Mutating an antibody Fv against a Tyr recombinase domain-containing protein

The target is a Tyr recombinase domain-containing protein from Eubacteriales.

Target sequence: MNKKTVALTDQQYIDIITSIKSGFCHAGREYKPNERIATALTLEANLGLRISDILQLHYCDIIKDGDRYRLNISEIKTGKERIFTVPEEIREYINDYRIGNHMTEQQHLFDLSERQIQKHLLHLDNLKMTA

Starting Fv, numbered sequentially along each chain: VH: DVQLQESGPSLVKPSQTLSLTCSVTGDSVTSNYWSWIRKFPGNRLEYMGYVKDSGTVEYNPSLKSRISITRDTSKNQYYLDLNSVTTEDTATYYCANRRGFYWGQGTLVTVSA VL: DIVLTQSPATLSVTPGNSVSLSCRASQSVILFLHWYQQKSHESPRLLIKYASTRESGIPSRFSGSGSGTDFTLSINSVETEDFGMYFCQQAFLGIYTFGGGTKLEIK

The two are predicted to dock like this:
């Protein structure tokens, strides 16, 4: 799905993640806290990967290379191999999510679709724009 | 169970080097990132630095000219050396893993003539 | 360096009441803000990581909220064992820094 070309401000993006993490109301409906979507978006913001690539991640994809951690992925849309440096704090964040959800290192971190994420973003984008 | 224990002198004279040892049990000094943190008399905490599992160090810039963190893998210990101390370095010194999950009990070091 | 400012410096509360402790960062730390408790004669204990995630074994009366630069630790129905110092700590960039602390004391 083609996203709108107008980028959110850093504060707007943080506000969206926080709202998803804590839960929100839209058009009289309650959307319960969703740690999965909030975590996926936090990783997208901090790793610079496409959300489609985030949704395919496993913890074991993160490989220690000397003093650094790297993430080797094949991008869904291009098929290209890409290497990303993973900051230690981000690796720890990912691992805490995995352990807290009782996942193995070989499981997909997220059982989510892009549509589920886009649906949450659309509702929150409307709320933030009218506020 | 991971346990950390600080040891060293409780009194150091100004201009000398403050040297402390952290003894680690239940984990290896090469399997974690190990830090030194201090608490001043006014309850202010300062993160001093840490040593990575590789042996590489990261220091608080305010201390970088005076601080050294080292380790001895055969003794399963890591160390703090703080050079050229003044009375402002009087604090309770803690060893901890970098993430702050395991802490030693702390040791009060007084810098006084 | 990222400066963390905690307020108030001291909170006096009757057990059973609820409190909120504030931590403000000099620049955004996104969600990389942790909360610690330190009781008298004890070492610090991690309570909340990543602004709002409780550490294992921490009672549900502790909760965290906020993002970016403004963070809150909430304690619902304070118990006598909760009195002590509370520190926020950023783990976003550079060397980690702590807030100045909030003392929670019996009223």

All structures and outcomes here come from computational modelling and scoring of the interface, and none has been measured in an experiment.

The first candidate carries light-chain S52F, replacing a CDR-L2 serine that hydrogen bonds to target K21. It comes out behind the starting design in the prediction. The phenylalanine rests against target T18 and K21, and light-chain T53 picks up a hydrogen bond to K21. However, light-chain F32 loses contact with target Y93, and the backbone of light-chain Y50 lets go of K21. The ring may cost more in disturbed neighbours than it earns, and the starting design remains the incumbent.

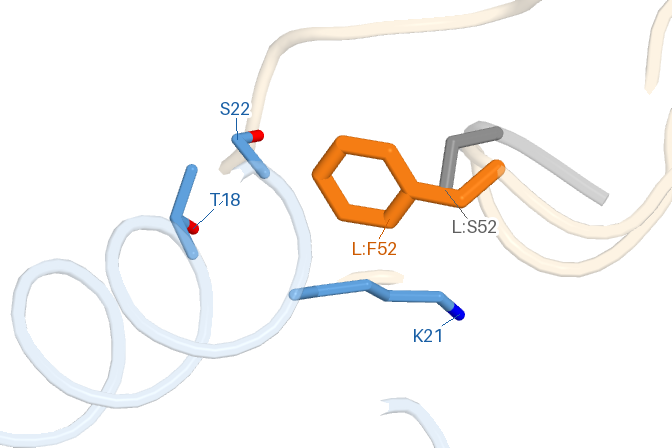
Light-chain S52F beside target T18, K21 and S22, with the old side chain in gray, the new one in orange and target residues in blue. The close-ups each come from a single predicted structure, whose polar contacts are dashed; the text goes by what most predictions agree on, which may be fewer bonds.

Light-chain Y50E changes a CDR-L2 tyrosine that lies against target Y93 and D96. It hydrogen bonds to D96 and the backbone of Y93, while its own backbone bonds to target K21. Predicted affinity is far lower. The model cannot place this candidate reliably, so its contacts are unknown. Plausibly, losing the ring removes important packing, and a negative charge near D96 adds repulsion.

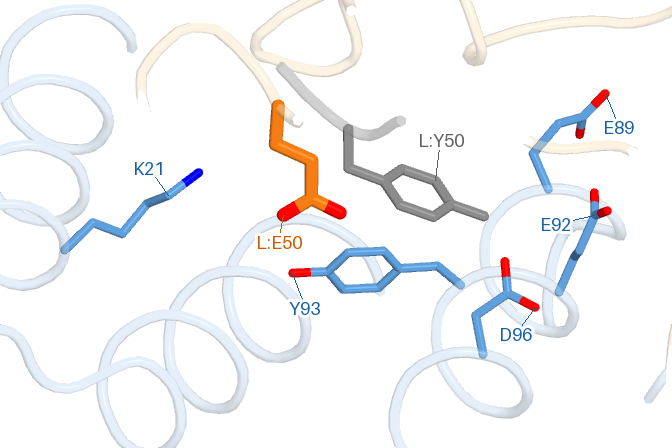
Light-chain Y50E with target K21, Y93 and D96.

Heavy-chain Y33L alters a CDR-H1 tyrosine that touches target E88. The candidate is level with the incumbent by the score and is not kept. Leucine still touches E88, suggesting that this contact needs no aromatic ring. Other changes may cancel out: hydrogen bonds form from heavy-chain D53 to target Y69 and from light-chain Y96 to target E92, while heavy-chain R99 loses its salt bridge to E92 and light-chain Y50 its hydrogen bond to target D96.

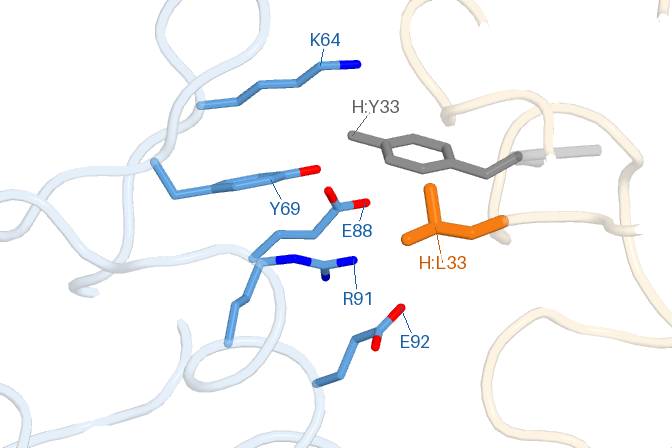
Heavy-chain Y33L with target K64, Y69, E88 and E92.

Light-chain Y50D puts aspartate in place of the tyrosine lying against target Y93 and D96. The mutation is predicted to weaken binding greatly, and no dependable arrangement of the complex emerges. Like glutamate, aspartate offers no broad surface to lay against Y93 and would bring an acid toward an acidic stretch of the target.

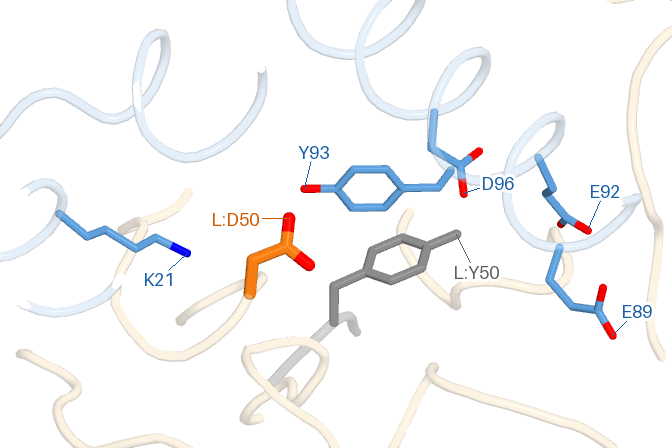
Light-chain Y50D with target K21, Y93 and D96.

Heavy-chain R98Y replaces a CDR-H3 arginine that forms salt bridges with target E88, E89 and E92. This candidate is far inferior by the score. Its position on the target is uncertain, but the likely problem is that neutral tyrosine cannot balance a cluster of glutamates as a positively charged guanidinium group does.

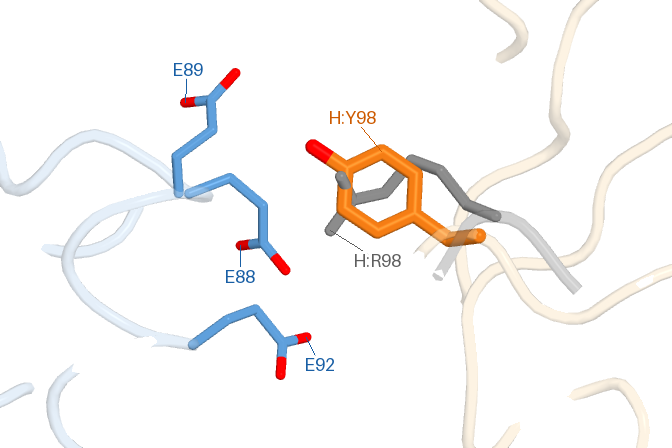
Heavy-chain R98Y with target E88, E89 and E92.

Heavy-chain R98G exchanges the same glutamate-bridging arginine for glycine. It comes out far behind in the prediction, with no trustworthy model of the contacts. Since both a large ring and the absence of a side chain fare badly, losing the arginine is a better explanation than crowding.

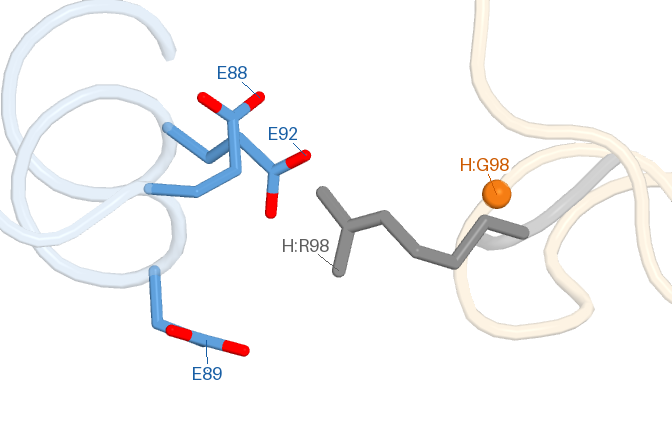
Heavy-chain R98G laid onto the earlier design's pose, with target E88, E89 and E92.

Light-chain E55M changes a CDR-L2 glutamate that has no consistent contact with the target. Predicted affinity is higher, and this candidate becomes the incumbent. Methionine makes no lasting contact either, and heavy-chain R98 loses its salt bridge to target E89, so the contacts do not explain the gain. One possibility is that removing a negative charge eases long-range repulsion from the target's acidic surface.

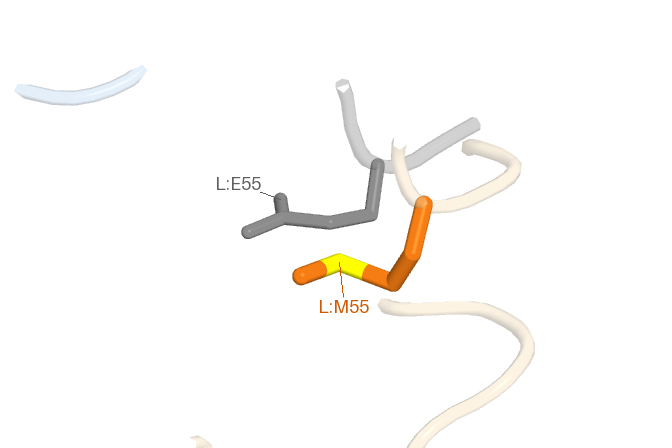
Light-chain E55M, with no target residue close enough to draw.

With light-chain M55 in place, the next candidate adds light-chain Y50N. The tyrosine still lies against target Y93 and D96 and hydrogen bonds to both. The result is far inferior by the score, and the binding geometry is left unresolved. Asparagine is neutral, so repulsion alone is unlikely to account for the losses at this position. What the replacements share is the missing tyrosine ring, with its reach and packing surface.

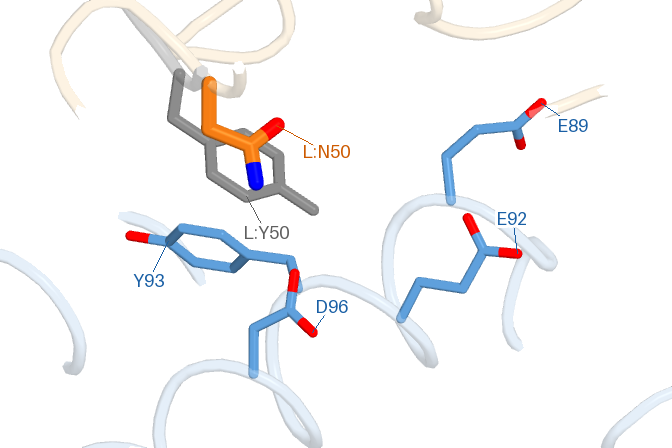
Light-chain Y50N with target E89, E92, Y93 and D96.

Heavy-chain R98Y is now made on this incumbent, where the arginine pairs with target E88 and E92. Predicted affinity is again much lower, and the model settles on no reliable complex. Even without its bridge to target E89, the arginine appears central to recognizing the acidic patch.

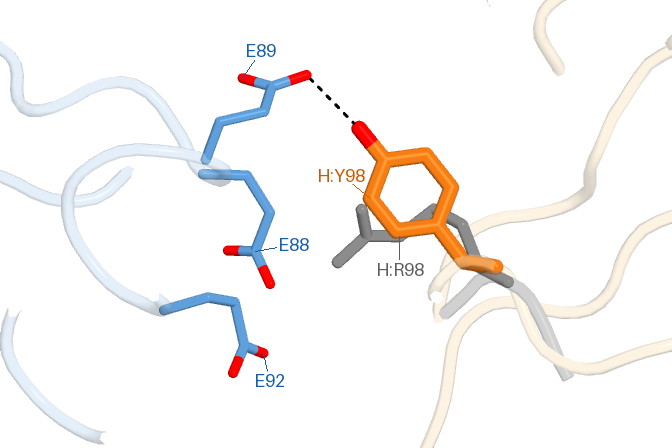
Heavy-chain R98Y beside target E88, E89 and E92.

The next candidate combines heavy-chain S54N with light-chain I30M and S52K. Heavy-chain S54 hydrogen bonds to target D67, light-chain I30 only grazes target N46, and light-chain S52 hydrogen bonds to target K21. Together the mutations are predicted to weaken binding severely, and no new contacts can be trusted. A lysine facing K21 could be repelled, but the blame cannot be assigned to any one mutation.

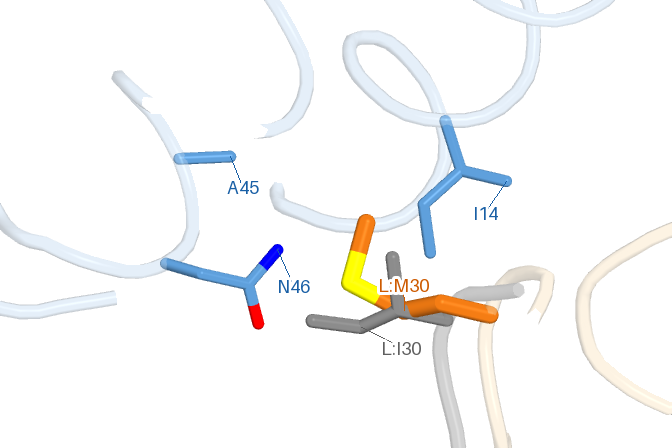
Light-chain I30M with target I14, A45 and N46.

Heavy-chain R98K and R99K arrive together with light-chain Y50K. Heavy-chain R98 pairs with target E88 and E92, heavy-chain R99 with target E92 and D96, and light-chain Y50 sits against target Y93 and D96. The candidate falls far behind in the prediction and cannot be docked with confidence. Positive charge alone seems insufficient. Lysine lacks both arginine's flat, multiply hydrogen-bonding tip and tyrosine's ring, although these effects are not separated here.

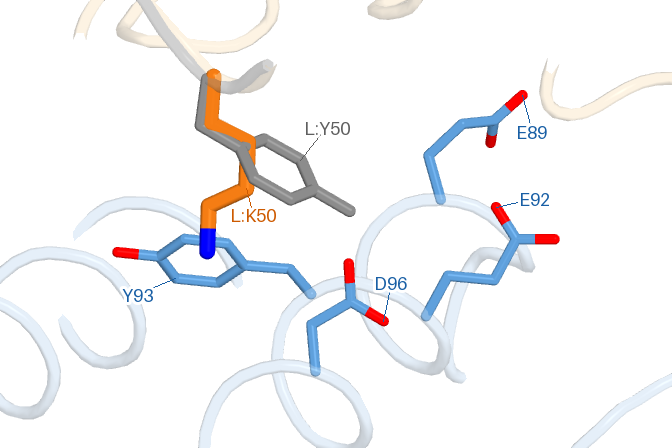
Light-chain Y50K laid onto the earlier design's pose, with target E89, E92, Y93 and D96.

Light-chain L31P replaces a CDR-L1 leucine that makes only glancing contact with target I17, T42 and Y93. It comes out ahead in the prediction and is carried forward. Proline settles against T42 and Y93, while light-chain I30 gains packing with target I14 and light-chain F32 with target E89. Because proline restricts the backbone, it may hold the loop in a shape that brings its neighbours onto the target too.

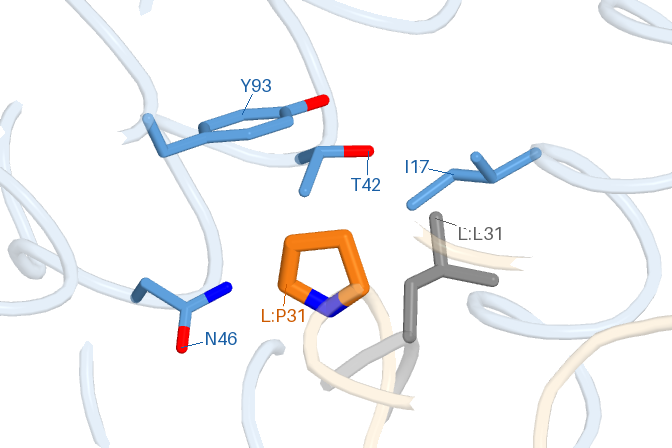
Light-chain L31P with target I17, T42, N46 and Y93.

Light-chain F32L, A51W and S52D are then made together. In that chain, F32 contacts target E89, I90 and Y93, A51 has no regular partner, and S52 hydrogen bonds to target K21. The candidate is superior by the score and becomes the incumbent. The leucine keeps E89 and I90 but gives up Y93, the tryptophan lies against K21, and the aspartate forms a salt bridge with that lysine. Light-chain P31 also reaches target I90, and the backbone of light-chain I30 hydrogen bonds to target N46. A ring and an acid suit lysine's hydrocarbon stem and charged tip, and the smaller leucine may let CDR-L1 sit closer, but the credit belongs to the set.

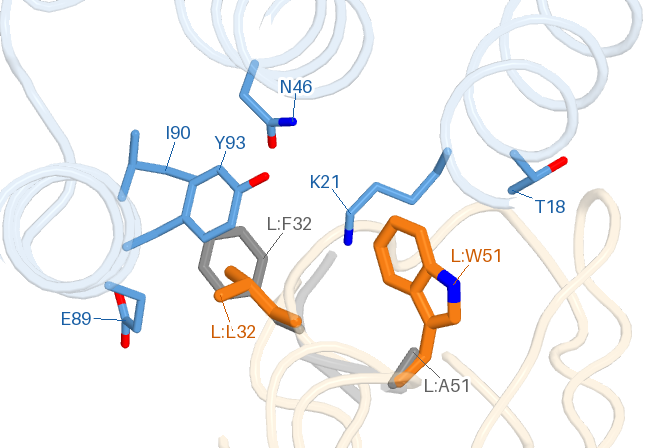
Light-chain F32L and A51W with target K21, N46, E89, I90 and Y93.

Light-chain P31L returns leucine to the position where proline now touches target T42, I90 and Y93. Predicted affinity is far lower, so proline stays. Leucine contacts T42 and Y93 but misses I90, and the backbone hydrogen bond from light-chain I30 to target N46 disappears. This reversal isolates the proline's contribution and supports the idea that it shapes the loop.

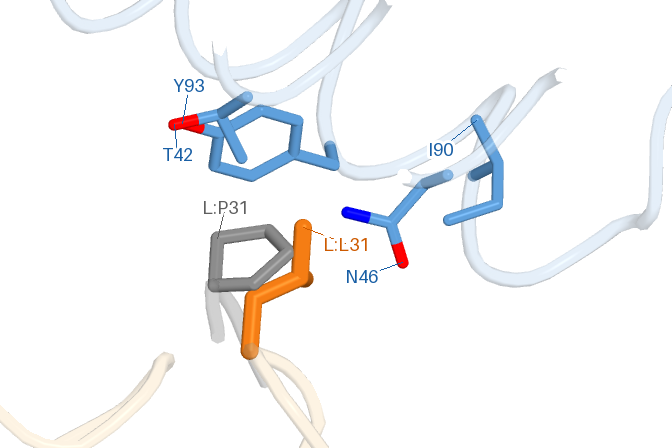
Light-chain P31L with target T42, N46, I90 and Y93.

Heavy-chain Y33N changes the tyrosine resting against target E88. Predicted affinity is essentially unchanged, and the incumbent stands. Asparagine hydrogen bonds to E88, and heavy-chain R98 adds packing against the same glutamate. With aromatic, aliphatic and polar side chains faring alike, this position appears tolerant.

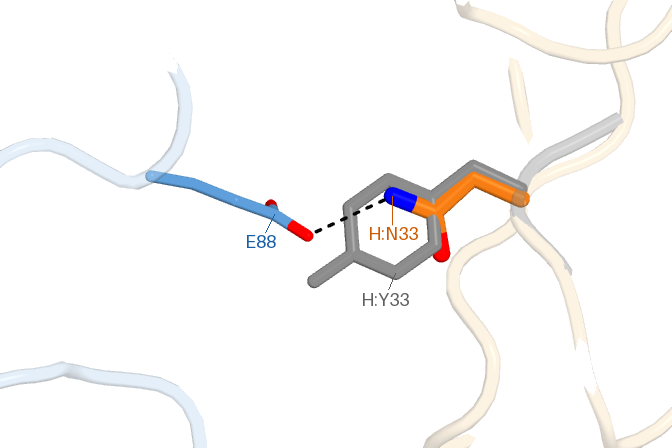
Heavy-chain Y33N with target E88.

Heavy-chain S54Y replaces a CDR-H2 serine that hydrogen bonds to target D67. The candidate roughly ties with the incumbent in the prediction and is not adopted. Tyrosine spreads over target K64, G66 and D67 and bonds to D67 through its backbone. Heavy-chain K52 and T56 now press against D67, but K52 loses its salt bridge there. The added packing probably just offsets the lost charge pair.

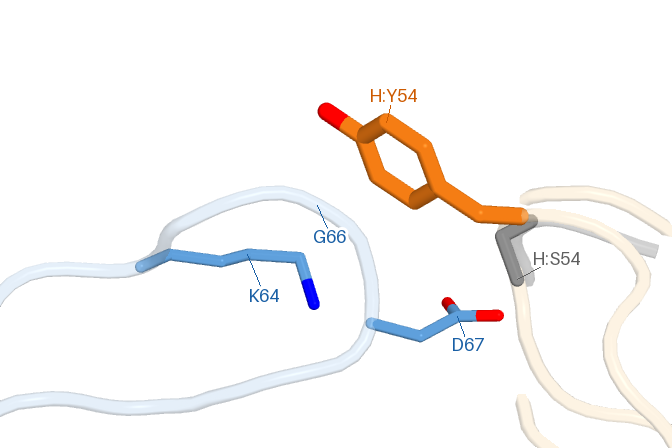
Heavy-chain S54Y with target K64, G66 and D67.

The best design overall carries light-chain L31P, F32L, A51W, S52D and E55M, with the heavy chain unchanged. Its predicted affinity is far higher than that of the starting design, and its interface is modelled with confidence.

Final sequence: VH: DVQLQESGPSLVKPSQTLSLTCSVTGDSVTSNYWSWIRKFPGNRLEYMGYVKDSGTVEYNPSLKSRISITRDTSKNQYYLDLNSVTTEDTATYYCANRRGFYWGQGTLVTVSA VL: DIVLTQSPATLSVTPGNSVSLSCRASQSVIPLLHWYQQKSHESPRLLIKYWDTRMSGIPSRFSGSGSGTDFTLSINSVETEDFGMYFCQQAFLGIYTFGGGTKLEIK

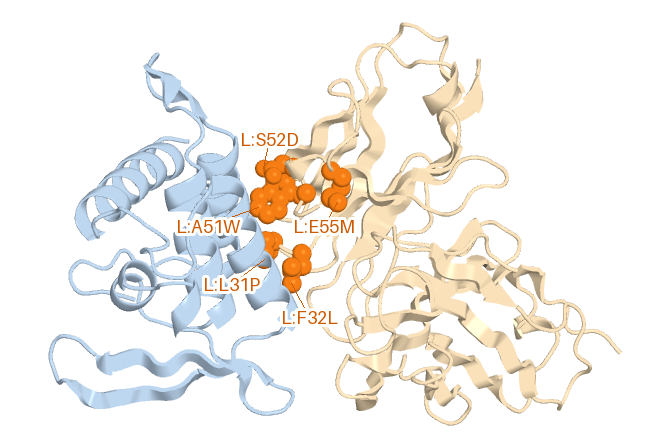
The whole final complex, with the target in pale blue, the binder in pale orange and side chains that differ from the start as orange spheres.

Against this target, the predictions favor arginines at heavy-chain 98 and 99 to meet the acidic helix bearing target E88, E92 and D96, though only R98 is tested alone. They favor tyrosine at light-chain 50 against target Y93 and D96. Light-chain K49 and Y96, neither of which is varied, add modelled contacts to target D96 and E89, respectively. Proline is preferred at light-chain 31, where it meets target T42, I90 and Y93 between the hydrophobic light-chain I30 and L32. Light-chain W51 and D52 give target K21 a ring and an opposite charge, and are favored as a set with L32. Methionine is preferred to glutamate at light-chain 55 despite making no stable contact.

The predictions disfavor acidic or small polar replacements for light-chain Y50, tyrosine or glycine in place of heavy-chain R98, and wholesale substitution of lysines opposite the acidic helix. They also disfavor leucine at light-chain 31 and phenylalanine at light-chain 52. Heavy-chain 33 and 54 accept the single mutations tried without benefit, so a new contact is best judged together with whatever it displaces.